Shaping a helical minibinder for a PE domain protein

A lone phenylalanine sits on a loop in a binding site otherwise built from helices. It belongs to our target, a PE domain-containing protein from Pseudonocardiaceae. The binder has 87 residues, arranged as two helices joined by a loop.

Target sequence: MGDQFSVQLDRLDSLAGERLPGMAGAMGEALSHLNRVIDETDGAFIAPPSGEADLFAGARTEFRVTTDYLQQVLQDNVGNLELAAKALREIASRYRQADGQG

Starting binder: MSEKIKYPKSAIEEILEEVFDLLKEANAVLDEALKILAKKGKGSADDPERFLSTIKDQIFEDTEKVAKKQKRVVYSAEEEEEEEEEE

Co-folded model of the target and the binder:
Amino acid sequence: MGDQFSVQLDRLDSLAGERLPGMAGAMGEALSHLNRVIDETDGAFIAPPSGEADLFAGARTEFRVTTDYLQQVLQDNVGNLELAAKALREIASRYRQADGQG
Amino acid sequence: MSEKIKYPKSAIEEILEEVFDLLKEANAVLDEALKILAKKGKGSADDPERFLSTIKDQIFEDTEKVAKKQKRVVYSAEEEEEEEEEE
């Protein structure tokens, strides 16, 4: 039991120390990519002057709604993943102490 | 030219797919962690373990919402083209 759980604790440490923080970083990079797309797109979605039909109003609205949502998802989950990594490290530390591995 | 409109939607579709894959992978990582904790069976589901489960559930909800956004972006673009072609 202890030997197999020691391997599982090593796995937990890898998830907490490498996987979750690395994924938080990847989400931060996706947020940067999203911000570049937003900046590059703002000029393409200018509403036409008054008196012209706005053929792209629906697409422009959906673009803004979607990008606002994605910014929030990415920002929130970068923080969530960092907090999850900390929580998992705490749990693994408690299990090492309880198991006598420290 | 519709290329300007297609470019922003295509770029958003790529980002939605990237975010979906990241959220899905994060959920799988947390699920693996929680399964390892459940196998230990010590029953010390204190604040950190319950907190971890809460984060996993939140990421799962975001994963499903992103998947719906992927469908809406594609559907909205098709709807605009088809509405002009429909009666």

Every structure and binding effect here is a model's prediction, and none is an experimental finding. Each variant mutates the current lead, the best binder so far, and replaces it only if it comes out ahead. Mutations arrive together, so explanations are inferences.

1. Are leucine 22 to alanine, isoleucine 55 to methionine and arginine 72 to glutamate an upgrade on the starting binder? Result: no, a predicted downgrade. In the first helix, Ala22 loses target Ala26. In the second, Met55 keeps target Asn80 but loses Leu83 and Ala84. Thinner hydrophobic packing is a plausible cause.

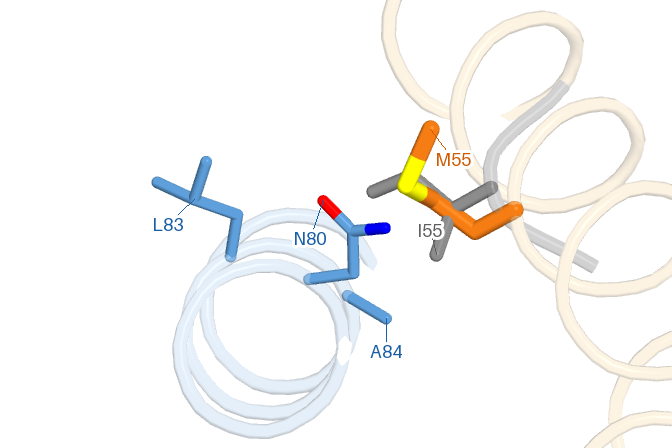
Isoleucine 55 to methionine beside target Asn80, Leu83 and Ala84, with the old side chain gray, the new one orange and the target blue. Only one of the repeated predictions is pictured each time, with dashes for its possible hydrogen bonds; the text counts only contacts that most of the models share.

2. After leucine 16 to phenylalanine and isoleucine 55 to lysine, how does binding compare? Result: it is predicted to be worse. Phe16 keeps the same partners, target Thr66 and Leu70. Lys55 hydrogen-bonds to target Asn80 but loses Ala84, and its charge may sit poorly beside Leu83.

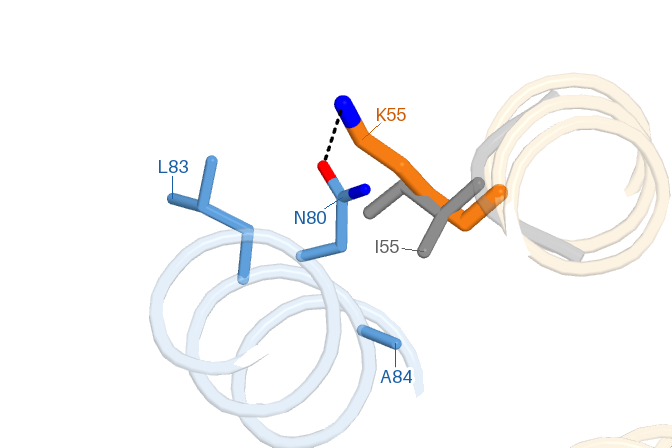
Isoleucine 55 to lysine, with target Asn80, Leu83 and Ala84.

3. Better, worse or tie for valine 29 to isoleucine with glutamate 80 to isoleucine? Result: better in the model, making this the current lead. Ile29, in the first helix, keeps target Leu15, Arg19 and Leu20 and adds Met23, suggesting a fuller hydrophobic fit. Ile80 only grazes target Ala59.

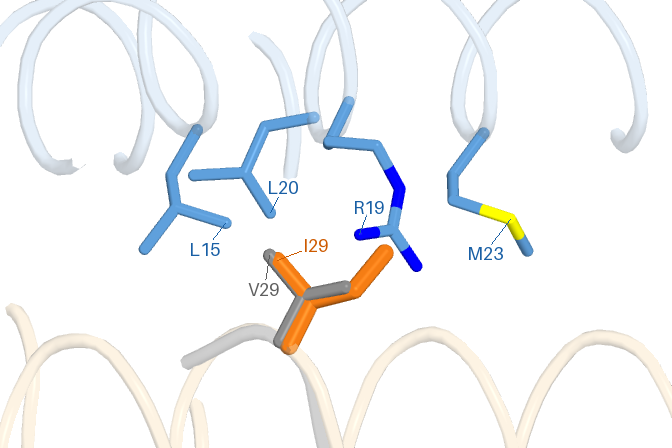
Valine 29 to isoleucine, with target Leu15, Arg19, Leu20 and Met23.

4. Do leucine 37 to methionine and valine 66 to leucine upgrade the current lead? Result: no, they are a predicted downgrade. Late in the first helix, Met37 holds target Ile91 and Tyr95 but drops Leu12. Leu66 settles against target Leu70, apparently too little compensation.

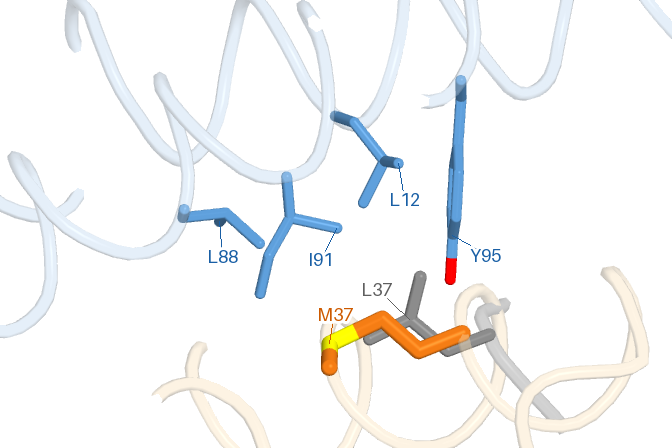
Leucine 37 to methionine, with target Leu12, Leu88, Ile91 and Tyr95.

5. How does the binder fare after alanine 33 to proline and leucine 37 to methionine? Result: it is expected to bind worse. Met37 again loses target Leu12. Pro33 adds target Leu15, but proline lacks the backbone hydrogen a helix needs and may distort this one.

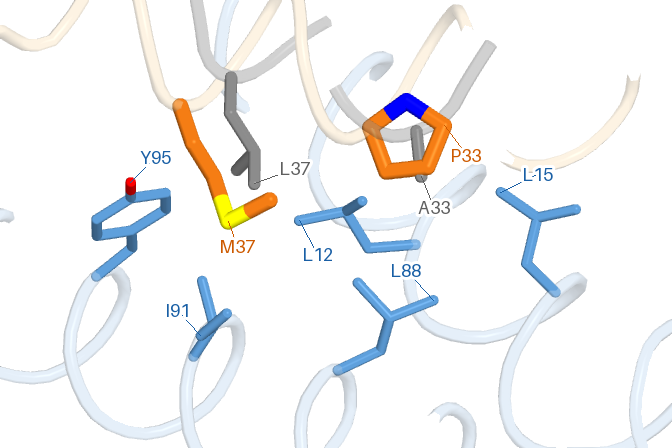
Leucine 37 to methionine and alanine 33 to proline, with target Leu12, Leu15, Leu88, Ile91 and Tyr95.

6. Which tag fits isoleucine 59 to alanine with aspartate 62 to glutamate: better, worse or tie? Result: far worse, by prediction. In the second helix, Ala59 gives up a light touch on target Leu81. Glu62 keeps target Val73 but lacks aspartate's hydrogen bond to Asn77. Several first-helix contacts also go, so the fit may shift more widely.

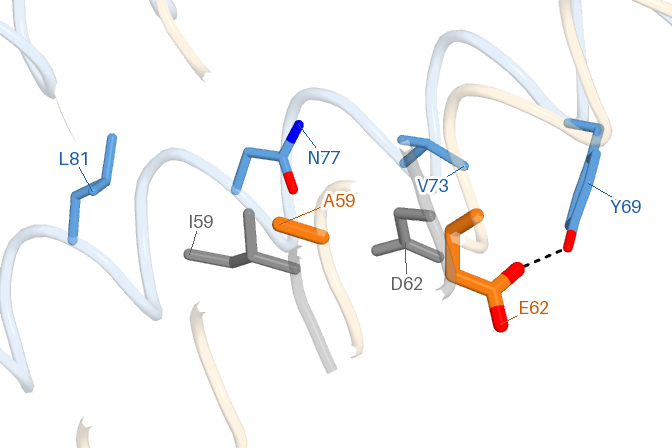
Aspartate 62 to glutamate and isoleucine 59 to alanine, with target Tyr69, Val73, Asn77 and Leu81.

7. Is leucine 22 to phenylalanine with glutamate 25 to aspartate an upgrade? Result: no, a computed downgrade. The ring at 22 finds no new partners. The shorter Asp25 loses the salt bridge to target Arg19, probably for lack of reach.

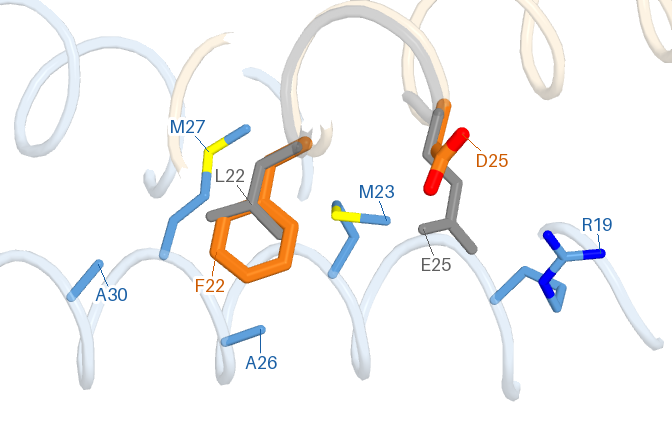
Leucine 22 to phenylalanine and glutamate 25 to aspartate, with target Arg19, Met23, Ala26 and Met27.

8. Following lysine 42 to glutamate and lysine 69 to arginine, how does binding compare? Result: it is predicted to be comparable, so the current lead stays. In the loop, Glu42 rests on target Tyr95 as lysine did. Arg69 keeps target Tyr69 and adds Thr66, without evident benefit.

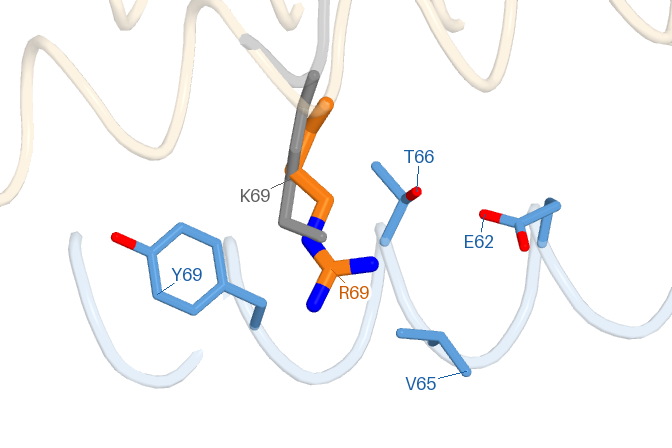
Lysine 69 to arginine, with target Glu62, Val65, Thr66 and Tyr69.

9. Better, worse or tie for lysine 40 to tyrosine with serine 76 to valine? Result: better in the model, and both carry forward. Tyr40 keeps target Phe5 and Gln8 but loses Tyr95 and the hydrogen bond to Gln8. Val76 trades a hydrogen bond with target Glu62 for packing. Elsewhere, binder Leu37 gains target Leu88, though the contacts offer no clear explanation.

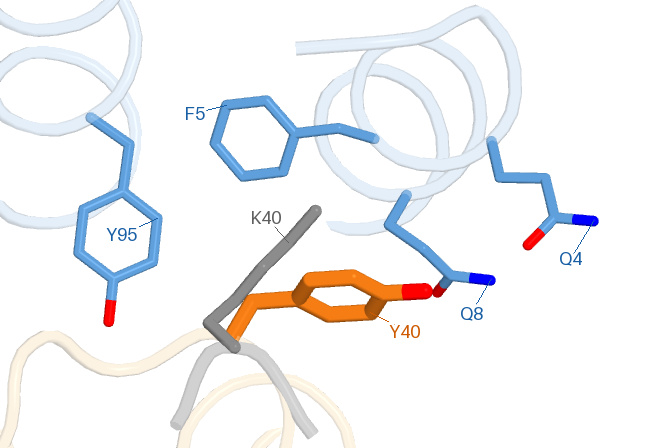
Lysine 40 to tyrosine, with target Gln4, Phe5, Gln8 and Tyr95.

10. Are proline 8 to alanine and proline 48 to isoleucine an upgrade? Result: no, a predicted sideways move. Each keeps proline's partners: target Thr41, Phe45 and Phe63 for Ala8, and Ala87 and Ile91 for Ile48. Neither ring seems essential.

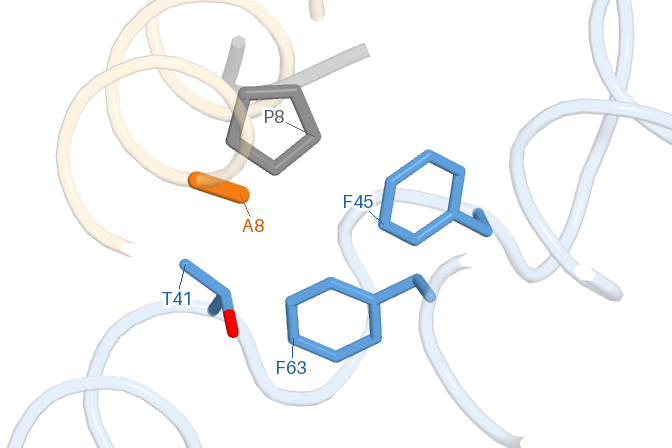
Proline 8 to alanine, with target Thr41, Phe45 and Phe63.

11. How does binding compare after leucine 23 to isoleucine and glutamate 84 to serine? Result: it is predicted to be far worse. Midway along the first helix, Ile23 keeps target Met27 but loses Val73, and binder Asp62 loses its bond to target Asn77. Position 84 has no lasting contact either way, so suspicion falls on isoleucine's branching near the backbone.

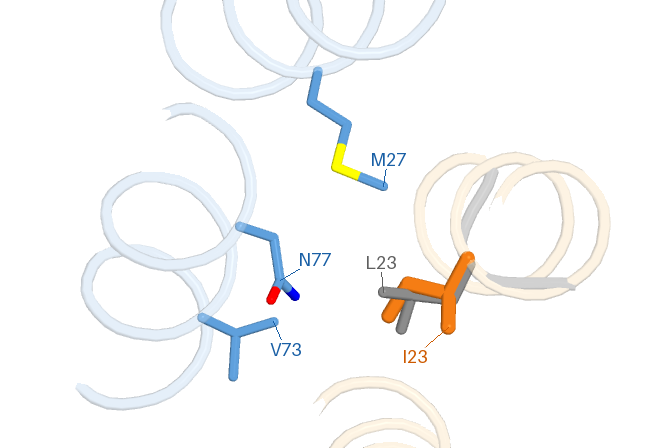
Leucine 23 to isoleucine, with target Met27, Val73 and Asn77.

12. Which tag suits isoleucine 12 to phenylalanine with valine 76 to isoleucine? Result: a computed tie. Both larger side chains gain a target partner, Thr66 for Phe12 and Ala59 for Ile76. Losses elsewhere, including the bond to target Asn77, may offset this.

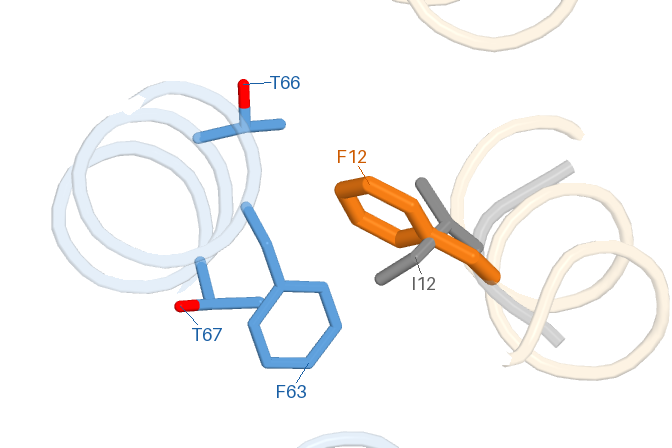
Isoleucine 12 to phenylalanine, with target Phe63, Thr66 and Thr67.

13. Do leucine 23 to asparagine, lysine 65 to proline and arginine 72 to glutamate make an upgrade? Result: no, a large predicted downgrade. Asn23 gives up target Met27 and Val73 for a hydrogen bond to Asn77. Pro65 threatens the second helix, and Glu72 replaces a salt bridge to target Glu62 with a like charge. Any of these could hurt.

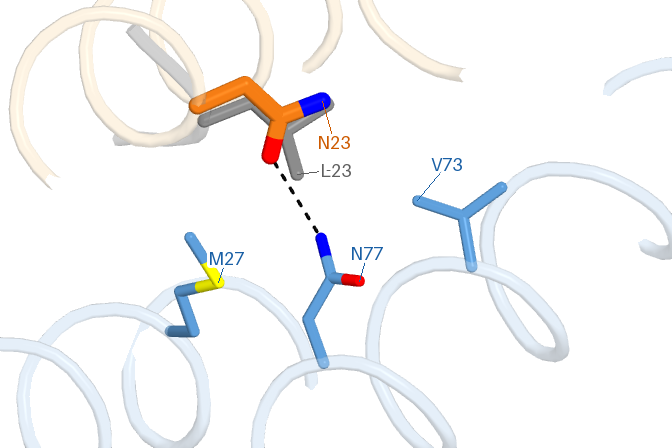
Leucine 23 to asparagine, with target Met27, Val73 and Asn77.

14. After glutamate 25 to leucine and aspartate 62 to arginine, where does binding stand? Result: comparable in the model. Leu25 forfeits the salt bridge to target Arg19. Arg62 forms one with target Asp76 and still bonds to Asn77, so the effects may cancel.

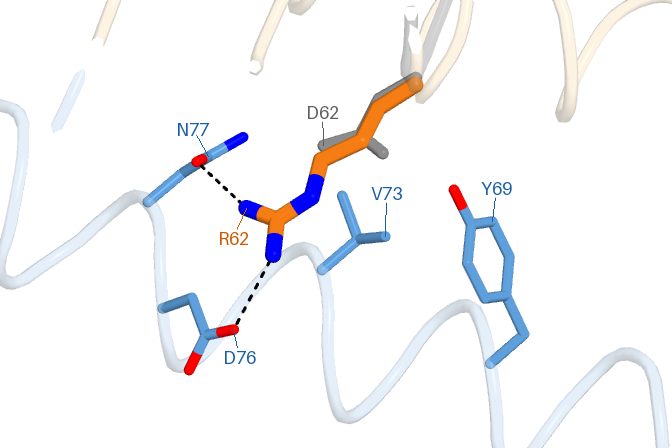
Aspartate 62 to arginine, with target Tyr69, Val73, Asp76 and Asn77.

15. Better, worse or tie for tyrosine 7 to lysine, tyrosine 40 to lysine and aspartate 62 to glutamate? Result: a predicted tie. Lys7 abandons target Phe45, Ala59 and Phe63, while Lys40 swaps Gln8 for Tyr95. This time Glu62 bonds to target Asn77. Neither tyrosine looks indispensable.

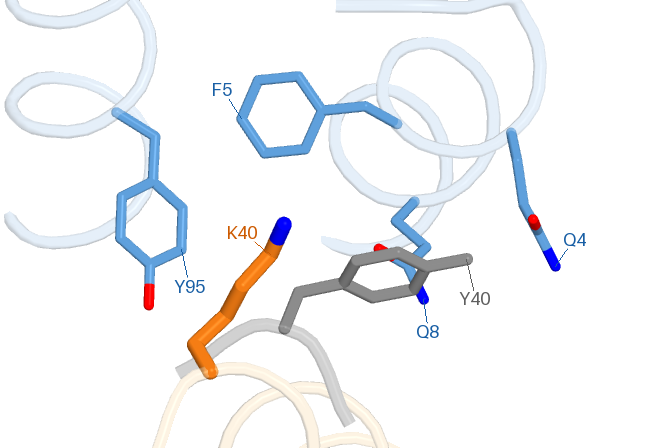
Tyrosine 40 to lysine, with target Gln4, Phe5, Gln8 and Tyr95.

16. Are proline 8 to alanine, serine 44 to aspartate and aspartate 62 to glutamate an upgrade? Result: yes, a predicted upgrade that becomes the current lead. Ala8 loses target Phe63, while neighboring Tyr7 gains a hydrogen bond to target Glu40. Glu62 holds target Val73 and Asn77, and Asp44, in the loop, makes no lasting contact. Ala8 and Glu62 each appeared in ties, so no single mutation earns the credit.

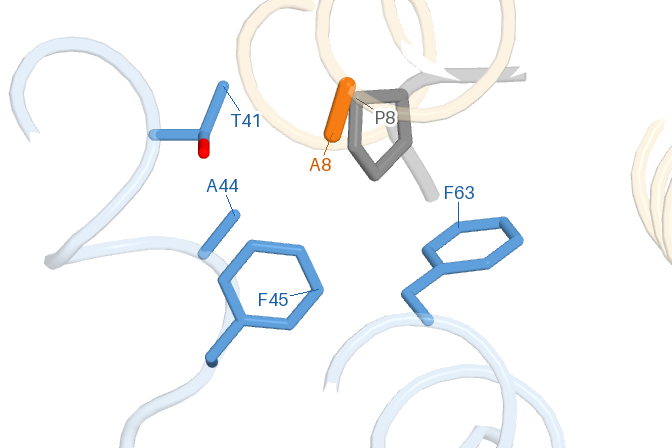
Proline 8 to alanine, with target Thr41, Ala44, Phe45 and Phe63.

17. How does the binder compare after isoleucine 12 to leucine and valine 76 to glutamate? Result: it is expected to bind comparably. Leu12 keeps target Phe63 and exchanges Thr67 for Thr66. Glu76 puts a like charge near target Glu62, apparently at little cost.

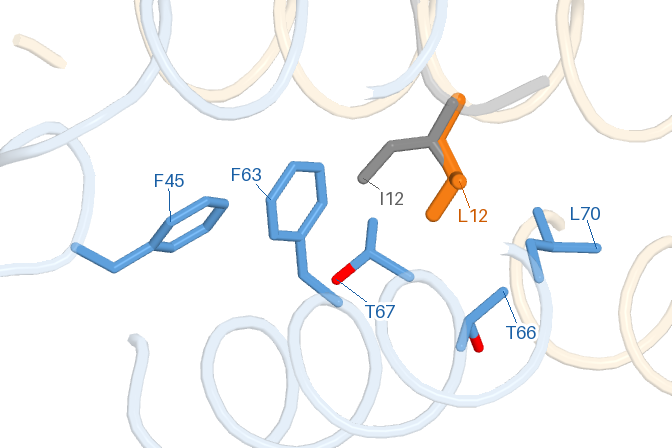
Isoleucine 12 to leucine, with target Phe63, Thr66 and Thr67.

18. Which tag fits isoleucine 5 to valine with threonine 54 to isoleucine? Result: a tie, by prediction. Val5 keeps the target's loop residue Phe56 and adds Ala44 and Phe45, with no evident gain. Position 54 stays clear of the target.

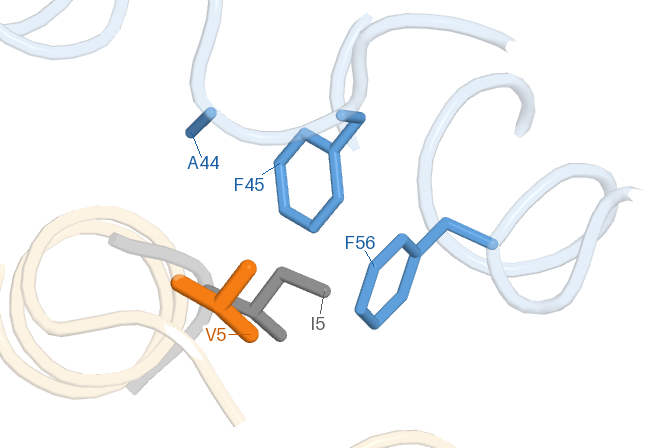
Isoleucine 5 to valine, with target Ala44, Phe45 and Phe56.

19. Do isoleucine 15 to valine, phenylalanine 51 to tyrosine and valine 66 to arginine upgrade the current lead? Result: no, a large predicted downgrade. Val15 loses target Val37, Tyr51 loses Ala84, and Arg66 only brushes Tyr69. Binder Asp46 also loses its salt bridge to target Arg94. Poorer packing on both helices is a likely cause.

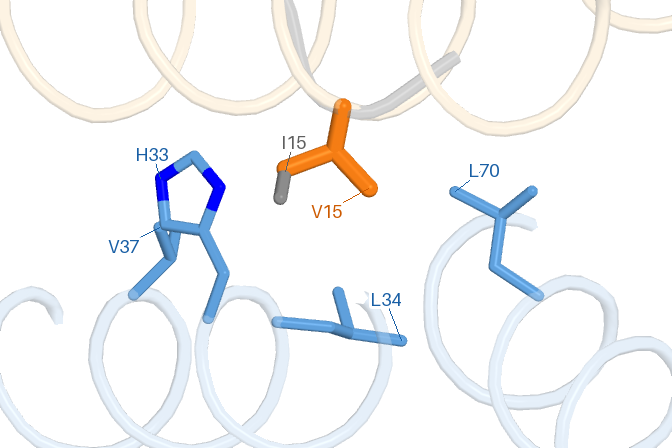
Isoleucine 15 to valine, with target His33, Leu34, Val37 and Leu70.

The best design is variant 16, predicted to bind far better than the start, with a confidently modelled interface. It combines the mutations of variants 3, 9 and 16.

Final binder: MSEKIKYAKSAIEEILEEVFDLLKEANAILDEALKILAKYGKGDADDPERFLSTIKDQIFEETEKVAKKQKRVVYVAEEIEEEEEEE

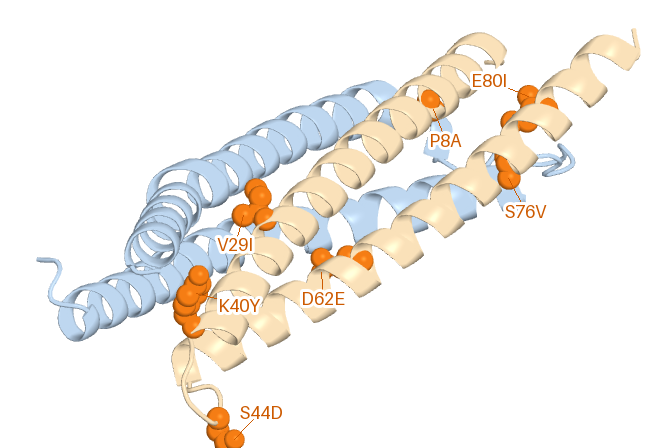
The final complex, with the target pale blue, the binder pale orange and side chains that differ from the start as orange spheres.

The predictions favor a long hydrophobic face on the binder's first helix: Ile15 against target Val37, Leu22 against Met27, Leu23 against Val73, Ile29 against Leu20 and Met23, and Leu37 against Leu12 and Tyr95. Position 12 accepts several large hydrophobic residues beside target Phe63. On the second helix, the predictions favor keeping Phe51, Ile55 and Ile59.

Polar contacts complete the fit. Binder Glu25, Glu32, Asp46 and Arg72 pair with target Arg19, Arg11, Arg94 and Glu62, respectively, and position 62 suits a side chain that can hydrogen-bond to target Asn77.

The predictions argue against mid-helix prolines, smaller side chains at 15, 22 or 59, methionine at 37, and isoleucine or asparagine at 23. Each was tried only alongside other mutations, so these warnings remain inferences.